# Mutating a nanobody against tyrosyl-tRNA synthetase

The target was tyrosyl-tRNA synthetase from Bacilli, possibly a single domain of it.

Target sequence: MMPIRISQALFSGDLKSLSAKELKDGFKDVPQVTLSNDTTNIVEVLIETGISPSKRQAREDVNNGAIYINGERQQDVNYALAPEDKIDGEFTIIRRGKKKYFMVNYQ

Starting nanobody, numbered sequentially along the chain: QVQLVESGGGLVRTGGSLRLSCAASGSINSPLVFKWYRQAPGLQREWIATISSDGDTYYASSVEGRFTGSRENEETVYLYLNNLEPEDTAVYYCEVVLWDDDLYYWGQGTQVTVSS

Folding the sequences together gives this model.
Amino acid sequence: MMPIRISQALFSGDLKSLSAKELKDGFKDVPQVTLSNDTTNIVEVLIETGISPSKRQAREDVNNGAIYINGERQQDVNYALAPEDKIDGEFTIIRRGKKKYFMVNYQ
Amino acid sequence: QVQLVESGGGLVRTGGSLRLSCAASGSINSPLVFKWYRQAPGLQREWIATISSDGDTYYASSVEGRFTGSRENEETVYLYLNNLEPEDTAVYYCEVVLWDDDLYYWGQGTQVTVSS
């Protein structure tokens, strides 16, 4: 069960108000996906993790504003994930669309 | 319901090759993304490959260049394991994502054992 504070942060998109421990605890039941540390382009990230099924869908989702990285919308298909996109250097939260959250773990 | 069947595991000598397969069956009305994982005794499960709905492939650095994924058709993928080494010994799992439905299914796993 997700605490009200975490649910409100997810609803508002303000994930930065939560600690890494709160995020880990709050997202323990969302899909866990794996990303190579060598993959940084947002489109390739979405496909490698399985968050998007194809390059076309990934590009459309980014262009259409459906992709959020740690609560912040990213619409640049050329965006490269940076070290600051890793919470505590450990994980990244990606949202696709209105409600689909993924915890990205690095390998 | 969707069912996954992995096969192709076995015992092979160092330097050998195997082909694993993963076949999904059932009521499927969604693009499928296939992912391969492996788990050695005492270790965490490791992602090793993703095969997208249109056949693009992505690999973990530990297997890139040695393992090749391919899509036979919309419901069946293969993973070719080449130049196998003892550290590749693990249970290999297939996961399928029914993308439109946000449903995830796992196979039972197939054992790969590489002897020196």

No binding was measured; all structures and effects described here came from computational prediction.

## Trial 1: D54E/Y58L/D102S

In silico, the D54E/Y58L/D102S variant's affinity improved over the starting design. In CDR2, Asp54 had only grazed the target, whereas the longer Glu54 hydrogen-bonded to target Ser54 and formed a salt bridge with target Arg56. Leu58 still lay against the target's helical Glu44 and Glu48, though without the tyrosine's hydrogen bond to Glu44 or its contact with Ile47. In CDR3, Ser102 gave up the aspartate's salt bridges to target Arg96 and Lys100. This trial could not apportion credit, and all three mutations passed into the parent sequence.

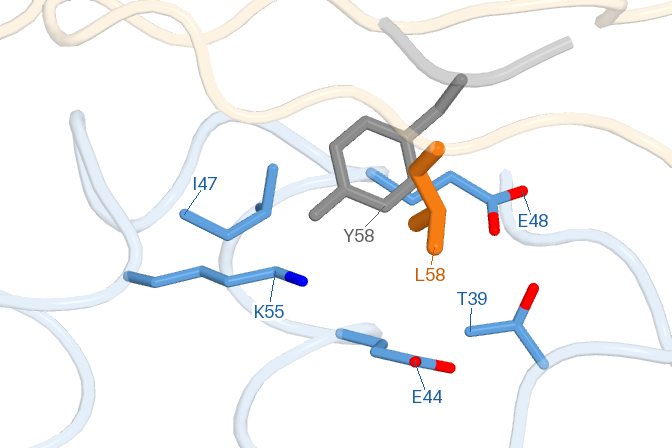
Y58L beside target Glu44, Ile47 and Glu48, with the old side chain gray, the new one orange and target residues blue. Only one of the repeated predictions is pictured each time, with dashes for its possible hydrogen bonds; the description keeps to bonds found in a majority of the models.

## Trial 2: T50M/S52L/D56M

The binder bearing T50M/S52L/D56M was predicted to engage the target far less tightly than the parent sequence. In CDR2, Thr50 had hydrogen-bonded to the backbone of target Glu48 and Asp56 to that of target Lys55, while Ser52 sat at the margin of contact. Methionine can reproduce neither bond well, and all three replacements added bulk. The variant had no reliable docking position and was dropped.

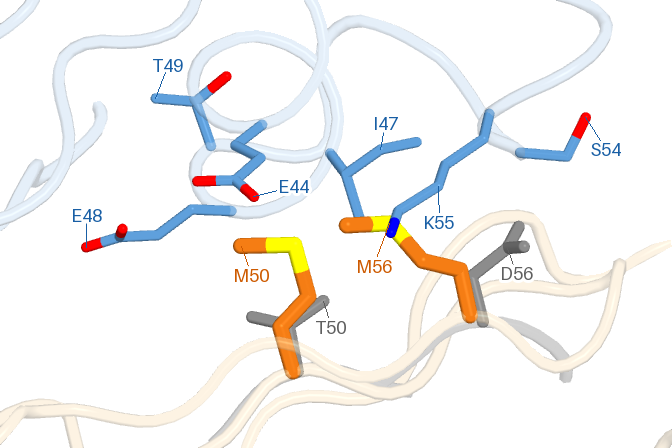
T50M and D56M laid onto the earlier pose, near target Ile47, Glu48 and Lys55.

## Trial 3: S52N/S53Y/E54M

Swapping in S52N/S53Y/E54M left a much weaker predicted binder, with no dependable complex to inspect. Binder Ser52 had contributed little, but its neighbor Ser53 had nestled against target Pro53, hydrogen-bonding to that residue's backbone. Tyrosine may have been too large for so close an approach, and Met54 could not pair with target Arg56. Either could have been responsible.

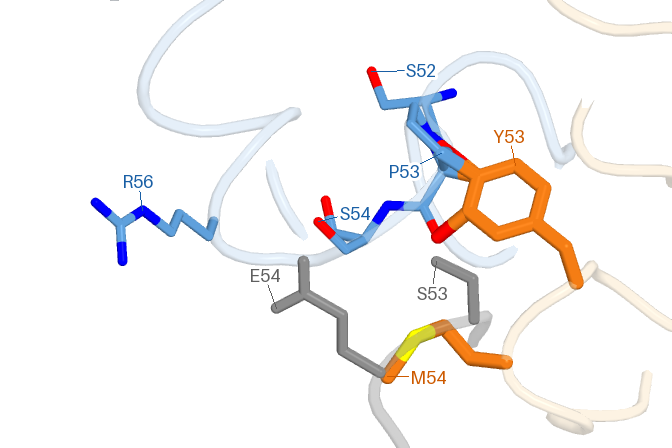
S53Y and E54M beside target Pro53, Ser54 and Arg56.

## Trial 4: W99D

The computed verdict on W99D was a large setback. Trp99, in CDR3, had rested against target Ser52, Pro53 and Arg96 while hydrogen-bonding to the backbone of target Ile51. Aspartate might look a reasonable partner for that arginine, but it offers neither the indole's broad face nor its NH donor. That probably explained why the variant found no settled pose.

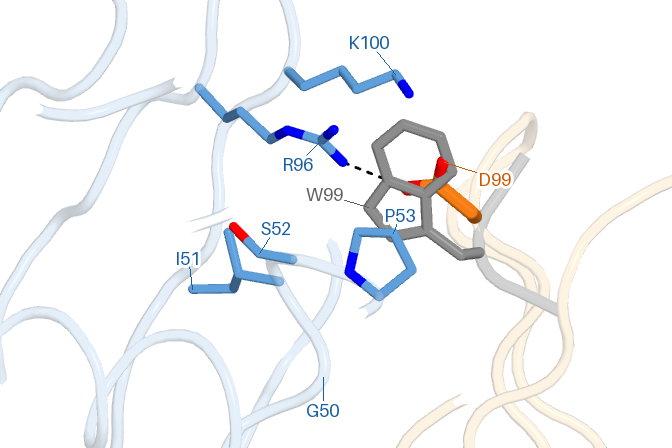
W99D among target Ile51, Ser52, Pro53 and Arg96.

## Trial 5: E54D

The E54D variant appeared, in the model, to bind far less strongly than the parent sequence, and could not be placed with confidence. This reversal of one mutation from trial 1 kept the charge but removed a methylene. Since the original Asp54 had scarcely reached the target, length was probably what let glutamate engage target Ser54 and Arg56. Glu54 thus mattered, at least alongside binder Leu58 and Ser102.

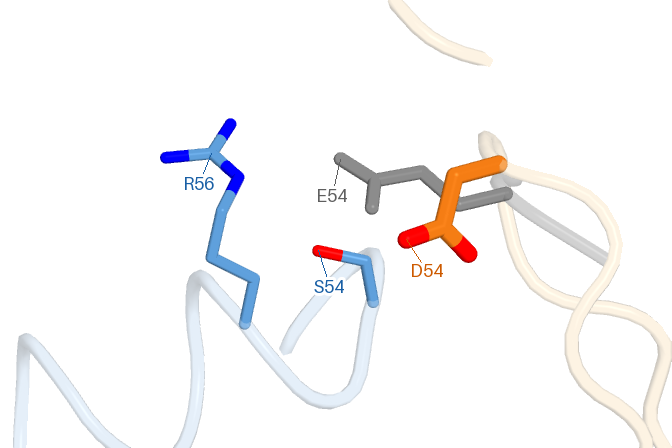
E54D next to target Ser54 and Arg56.

## Trial 6: T50I

The T50I variant's predicted affinity decreased sharply, and its placement became uncertain. Binder Thr50 had sat against target Ile47 and Glu48, hydrogen-bonding to the latter's backbone. Isoleucine keeps the beta branch but exchanges the hydroxyl for an ethyl group. Lost polarity, added bulk or both could account for this, and the same reasoning would fit Met50 in trial 2.

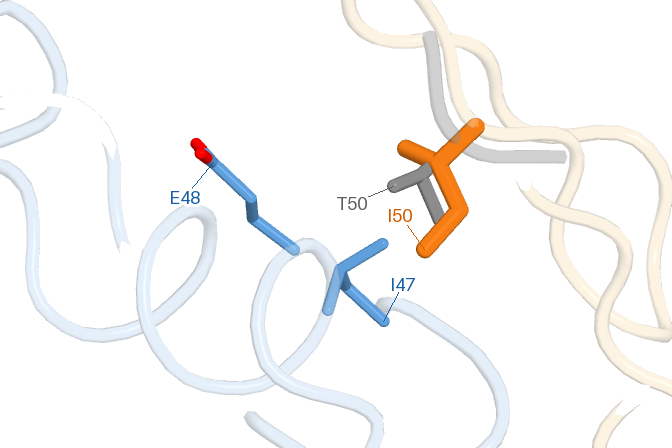
T50I against target Ile47 and Glu48.

## Trial 7: K35D

In silico, the K35D variant's affinity fell far below that of the parent sequence, with no credible binding mode. Lys35, in CDR1, had donated a hydrogen bond to the backbone of target Glu48. Aspartate is too short to take its place and cannot donate to a carbonyl when ionized. It would also have brought negative charge toward an acidic helix.

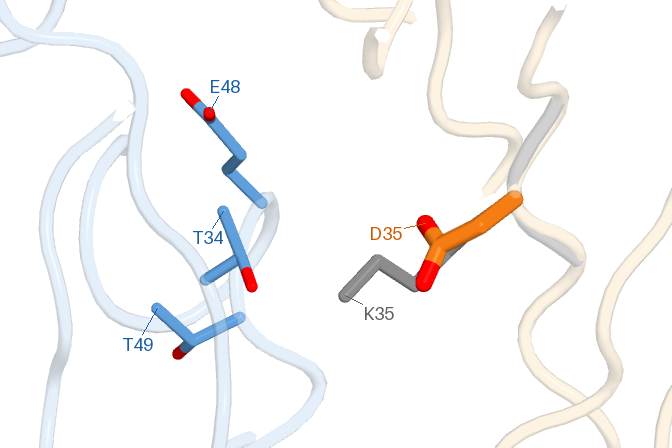
K35D laid onto the earlier pose, near target Thr34, Glu48 and Thr49.

## Trial 8: E54K

The binder bearing E54K was expected to hold the target much less tightly than the parent sequence, and no stable pose emerged. Lysine had ample length, but it put a positive charge where Glu54 had paired with target Arg56. Together with trial 5, this suggested that the position needed both reach and negative charge.

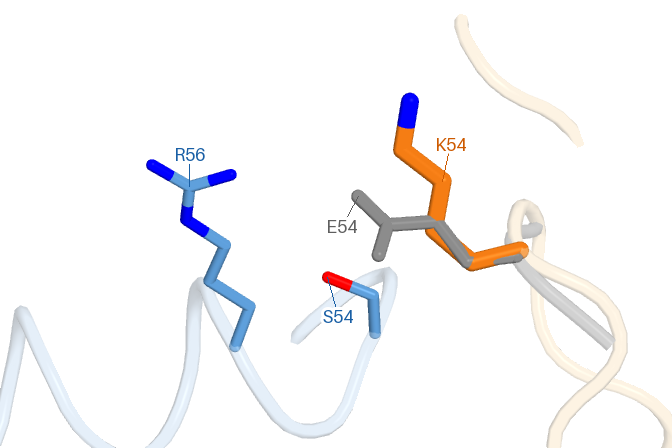
E54K facing target Ser54 and Arg56.

## Trial 9: P31I

With P31I swapped in, the nanobody became a much stronger binder by prediction. The contacts did not explain the size of the gain: in CDR1, proline and isoleucine alike only brushed target Pro53. Elsewhere, binder Ser102 settled against target Phe102. Removing the proline's backbone constraint may have let the loops seat better, though that was conjecture. Ile31 joined the parent sequence.

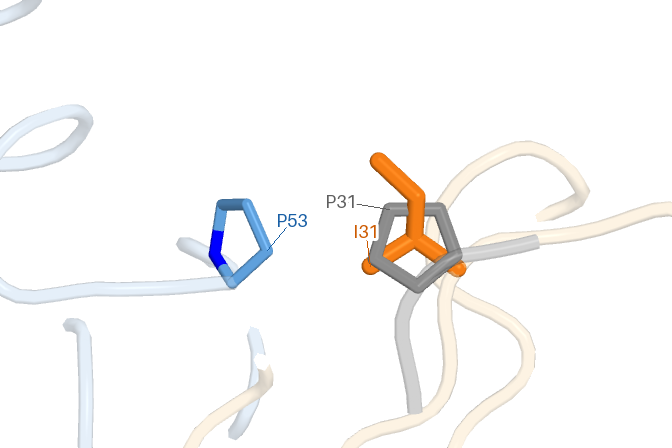
P31I near target Pro53.

## Trial 10: S53N/E54L/Y104L

S53N/E54L/Y104L amounted to a severe predicted setback, leaving no trustworthy complex. Asn53 enlarged the serine fitted against target Pro53, and Leu54 removed the charge that paired with target Arg56. In CDR3, Tyr104 had by now come to lie against target Val33 and hydrogen-bond to the backbone of target Thr49, a bond leucine's side chain cannot make. The three effects could not be separated.

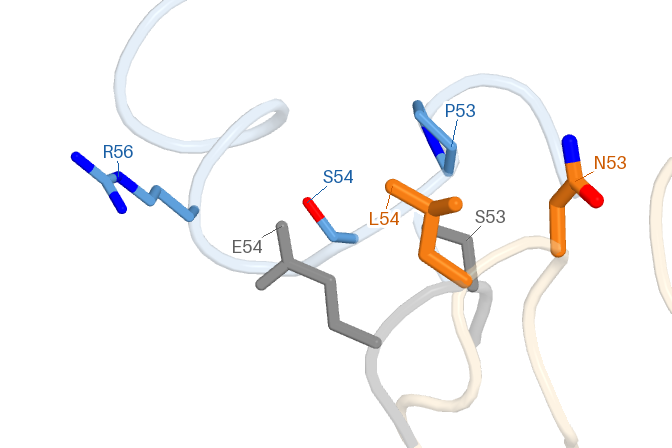
E54L and S53N beside target Pro53, Ser54 and Arg56.

## Trial 11: W99L

The W99L variant seemed, computationally, to bind less strongly than the parent sequence. It still docked, but in a shifted position. Leu99 touched target Ile51 and Phe102, replacing the tryptophan's hydrogen bond to Ile51 and its contacts with target Ser52, Pro53 and Arg96. Binder Val33 moved from target Pro53 to Gly50, and binder Ser53 lost its hydrogen bonds to Pro53. New backbone bonds from binder Lys35 to target Thr34 and from binder Thr50 to target Glu48 evidently did not compensate. Hydrophobicity alone appeared insufficient, so Trp99 stayed.

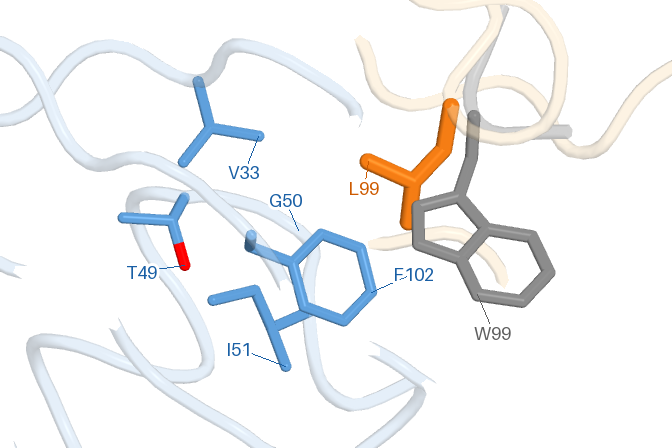
W99L with the old binder laid onto the new pose, near target Gly50, Ile51 and Phe102.

## Trial 12: K35L/S52T/V97T

Modelled affinity dropped steeply for K35L/S52T/V97T, whose position on the target was unresolved. Leu35 could not supply the lysine's hydrogen bond to the backbone of target Glu48. Thr52 added a branch at a lightly engaged CDR2 site, and Thr97 put a hydroxyl where CDR3's valine had met target Gly50. Trial 7 made the loss of Lys35 a plausible cause, without excluding the others.

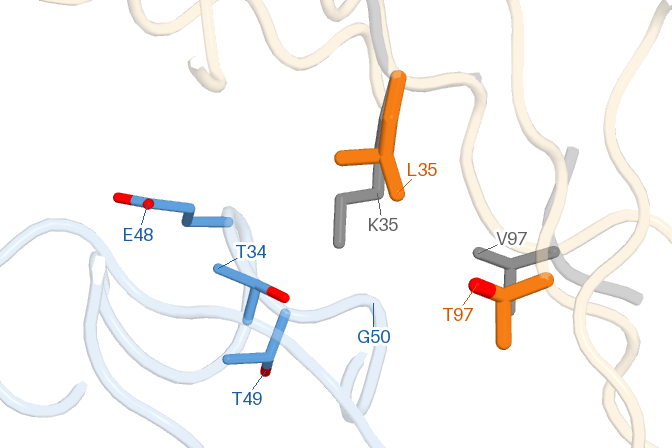
K35L and V97T laid onto the earlier pose, near target Glu48, Thr49 and Gly50.

## Trial 13: K35Q/L58N/S102E

In silico, the K35Q/L58N/S102E variant's affinity declined greatly relative to the parent sequence, and it failed to dock convincingly. Gln35 could still donate a hydrogen bond, but lacked the lysine's charge and full reach toward target Glu48. Asn58 removed the nonpolar surface lying on target Glu44 and Glu48, while Glu102 put a charge where serine had touched target Phe102. None could be blamed individually.

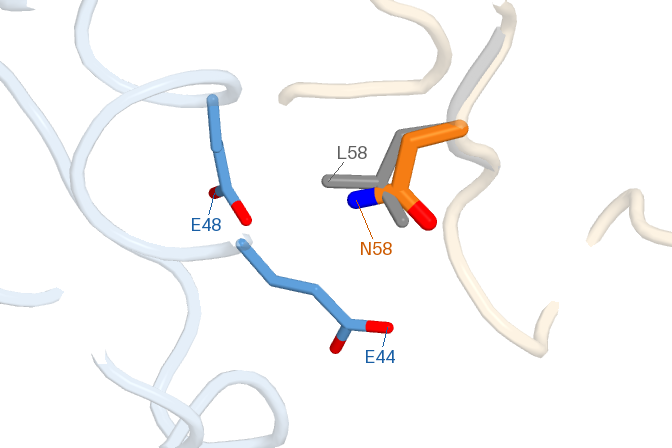
L58N laid onto the earlier pose, beside target Glu44 and Glu48.

## Trial 14: D56N

The binder bearing D56N was computed to engage the target far more weakly than the parent sequence, with no well-defined pose. Binder Asp56 had leaned on target Lys55 and hydrogen-bonded to its backbone. Asparagine is almost the same shape, so the loss pointed to charge: a carboxylate is the stronger acceptor and would suit the basic stretch at target Lys55 and Arg56.

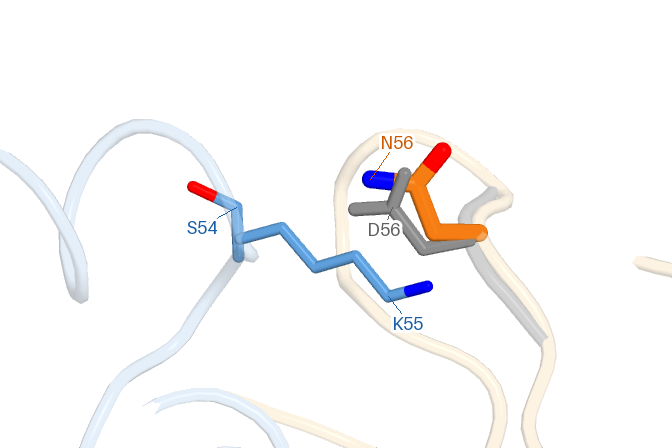
D56N laid onto the earlier pose, beside target Ser54 and Lys55.

## Trial 15: S52D

Introducing S52D gave a stronger predicted binder. Binder Ser52 had only skimmed target Pro53 and Ser54, whereas Asp52 pressed against that serine and hydrogen-bonded to the backbone of target Lys55. Binder Asp56 gave up its own hold on Lys55, and framework Trp47 lost contact with target Ser36. The carboxylate was apparently better placed at position 52, where it could meet a backbone NH at the start of a helix. Asp52 entered the parent sequence.

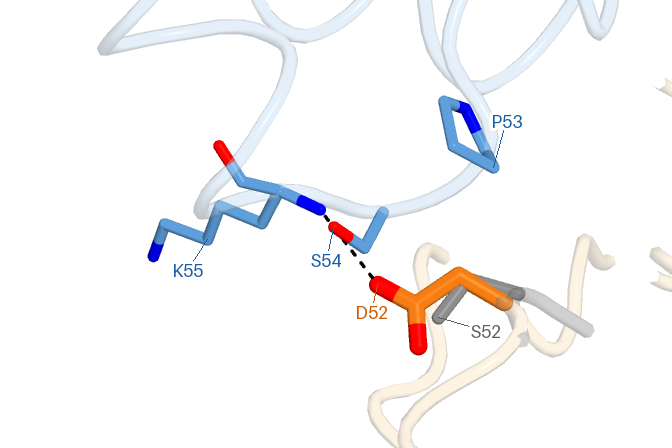
S52D beside target Pro53, Ser54 and Lys55.

## Trial 16: Y104D

Y104D came out as a major setback in the prediction, with no secure docking arrangement. Binder Tyr104 had covered target Val33 and hydrogen-bonded to the backbone of target Thr49. Aspartate probably fell short of both, while placing a charge next to a hydrophobic side chain.

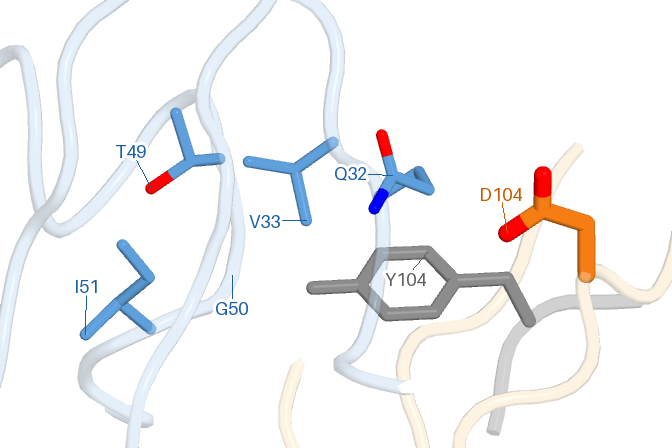
Y104D laid onto the earlier pose, near target Val33, Thr49 and Gly50.

## Trial 17: T57V

The T57V variant appeared to bind about as strongly as the parent sequence in the model. Neither threonine nor the similarly shaped valine made lasting target contact from this CDR2 position, which fitted the neutral result. Binder Val97 lost contact with target Gly50, at no evident cost. The mutation was not kept.

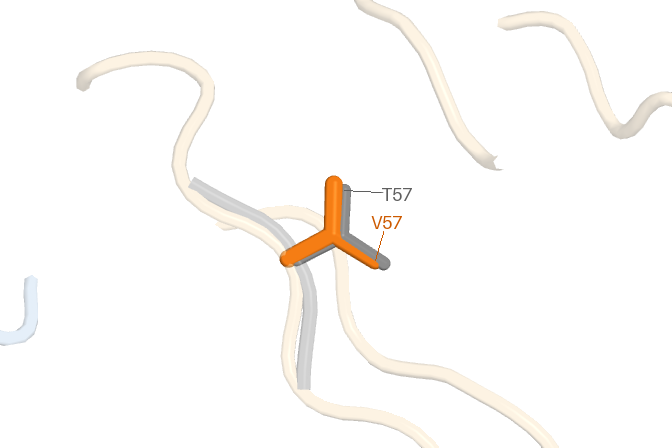
T57V, with no target residue close enough to be drawn.

## Trial 18: D52G/S53A/D56G

The D52G/S53A/D56G variant's expected affinity decreased drastically, and its pose was indeterminate. Gly52 removed the carboxylate bound to the backbone of target Lys55, and Gly56 removed the aspartate that had previously done that job. Ala53 lost the serine hydroxyl beside target Pro53. The glycines may also have loosened CDR2, but the individual contributions remained unknown.

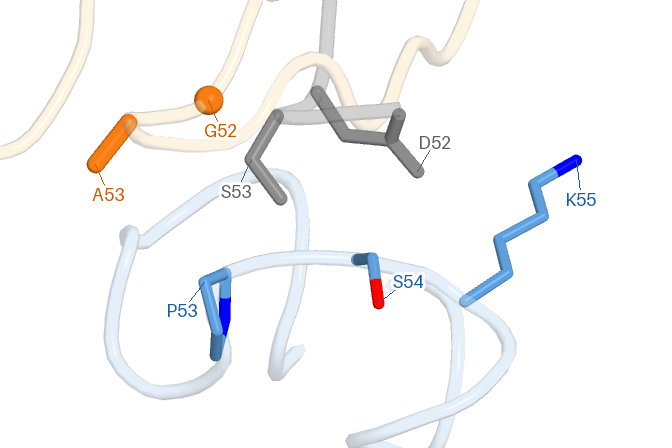
D52G and S53A near target Pro53, Ser54 and Lys55.

## The final design and what the target wants

The best design came from trial 15 and carried P31I/S52D/D54E/Y58L/D102S. It was predicted to bind far better than the starting nanobody, through a confidently modelled interface.

Final sequence: QVQLVESGGGLVRTGGSLRLSCAASGSINSILVFKWYRQAPGLQREWIATIDSEGDTLYASSVEGRFTGSRENEETVYLYLNNLEPEDTAVYYCEVVLWDDSLYYWGQGTQVTVSS

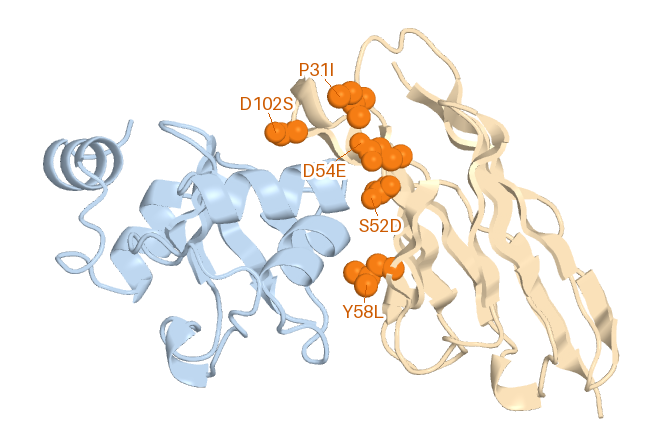
The final complex, with the target pale blue, the binder pale orange and side chains that differ from the start as orange spheres.

The predictions favored an acidic CDR2 facing target Ser54, Lys55 and Arg56: Asp52 for the Lys55 backbone and Glu54 for the reach to Arg56. Between them, the small Ser53 hydrogen-bonded to target Pro53, although it was never mutated alone. Against the target helix bearing Glu44, Ile47 and Glu48, they favored a long, positive donor at binder position 35 and the compact Thr50, with Leu58 accommodated alongside.

In CDR3 they favored large aromatics able to hydrogen-bond to backbone: Trp99 at target Ile51, Ser52, Pro53 and Arg96, and Tyr104 at target Val33 and Thr49. Isoleucine was preferred to proline at binder position 31, for reasons the contacts left open.

The changes to avoid, on these predictions, were shortening or reversing the charge of binder Glu54, making position 35 acidic, putting a larger hydrophobe at 50, shrinking either CDR3 aromatic, and removing the carboxylate that held the target's Lys55 backbone.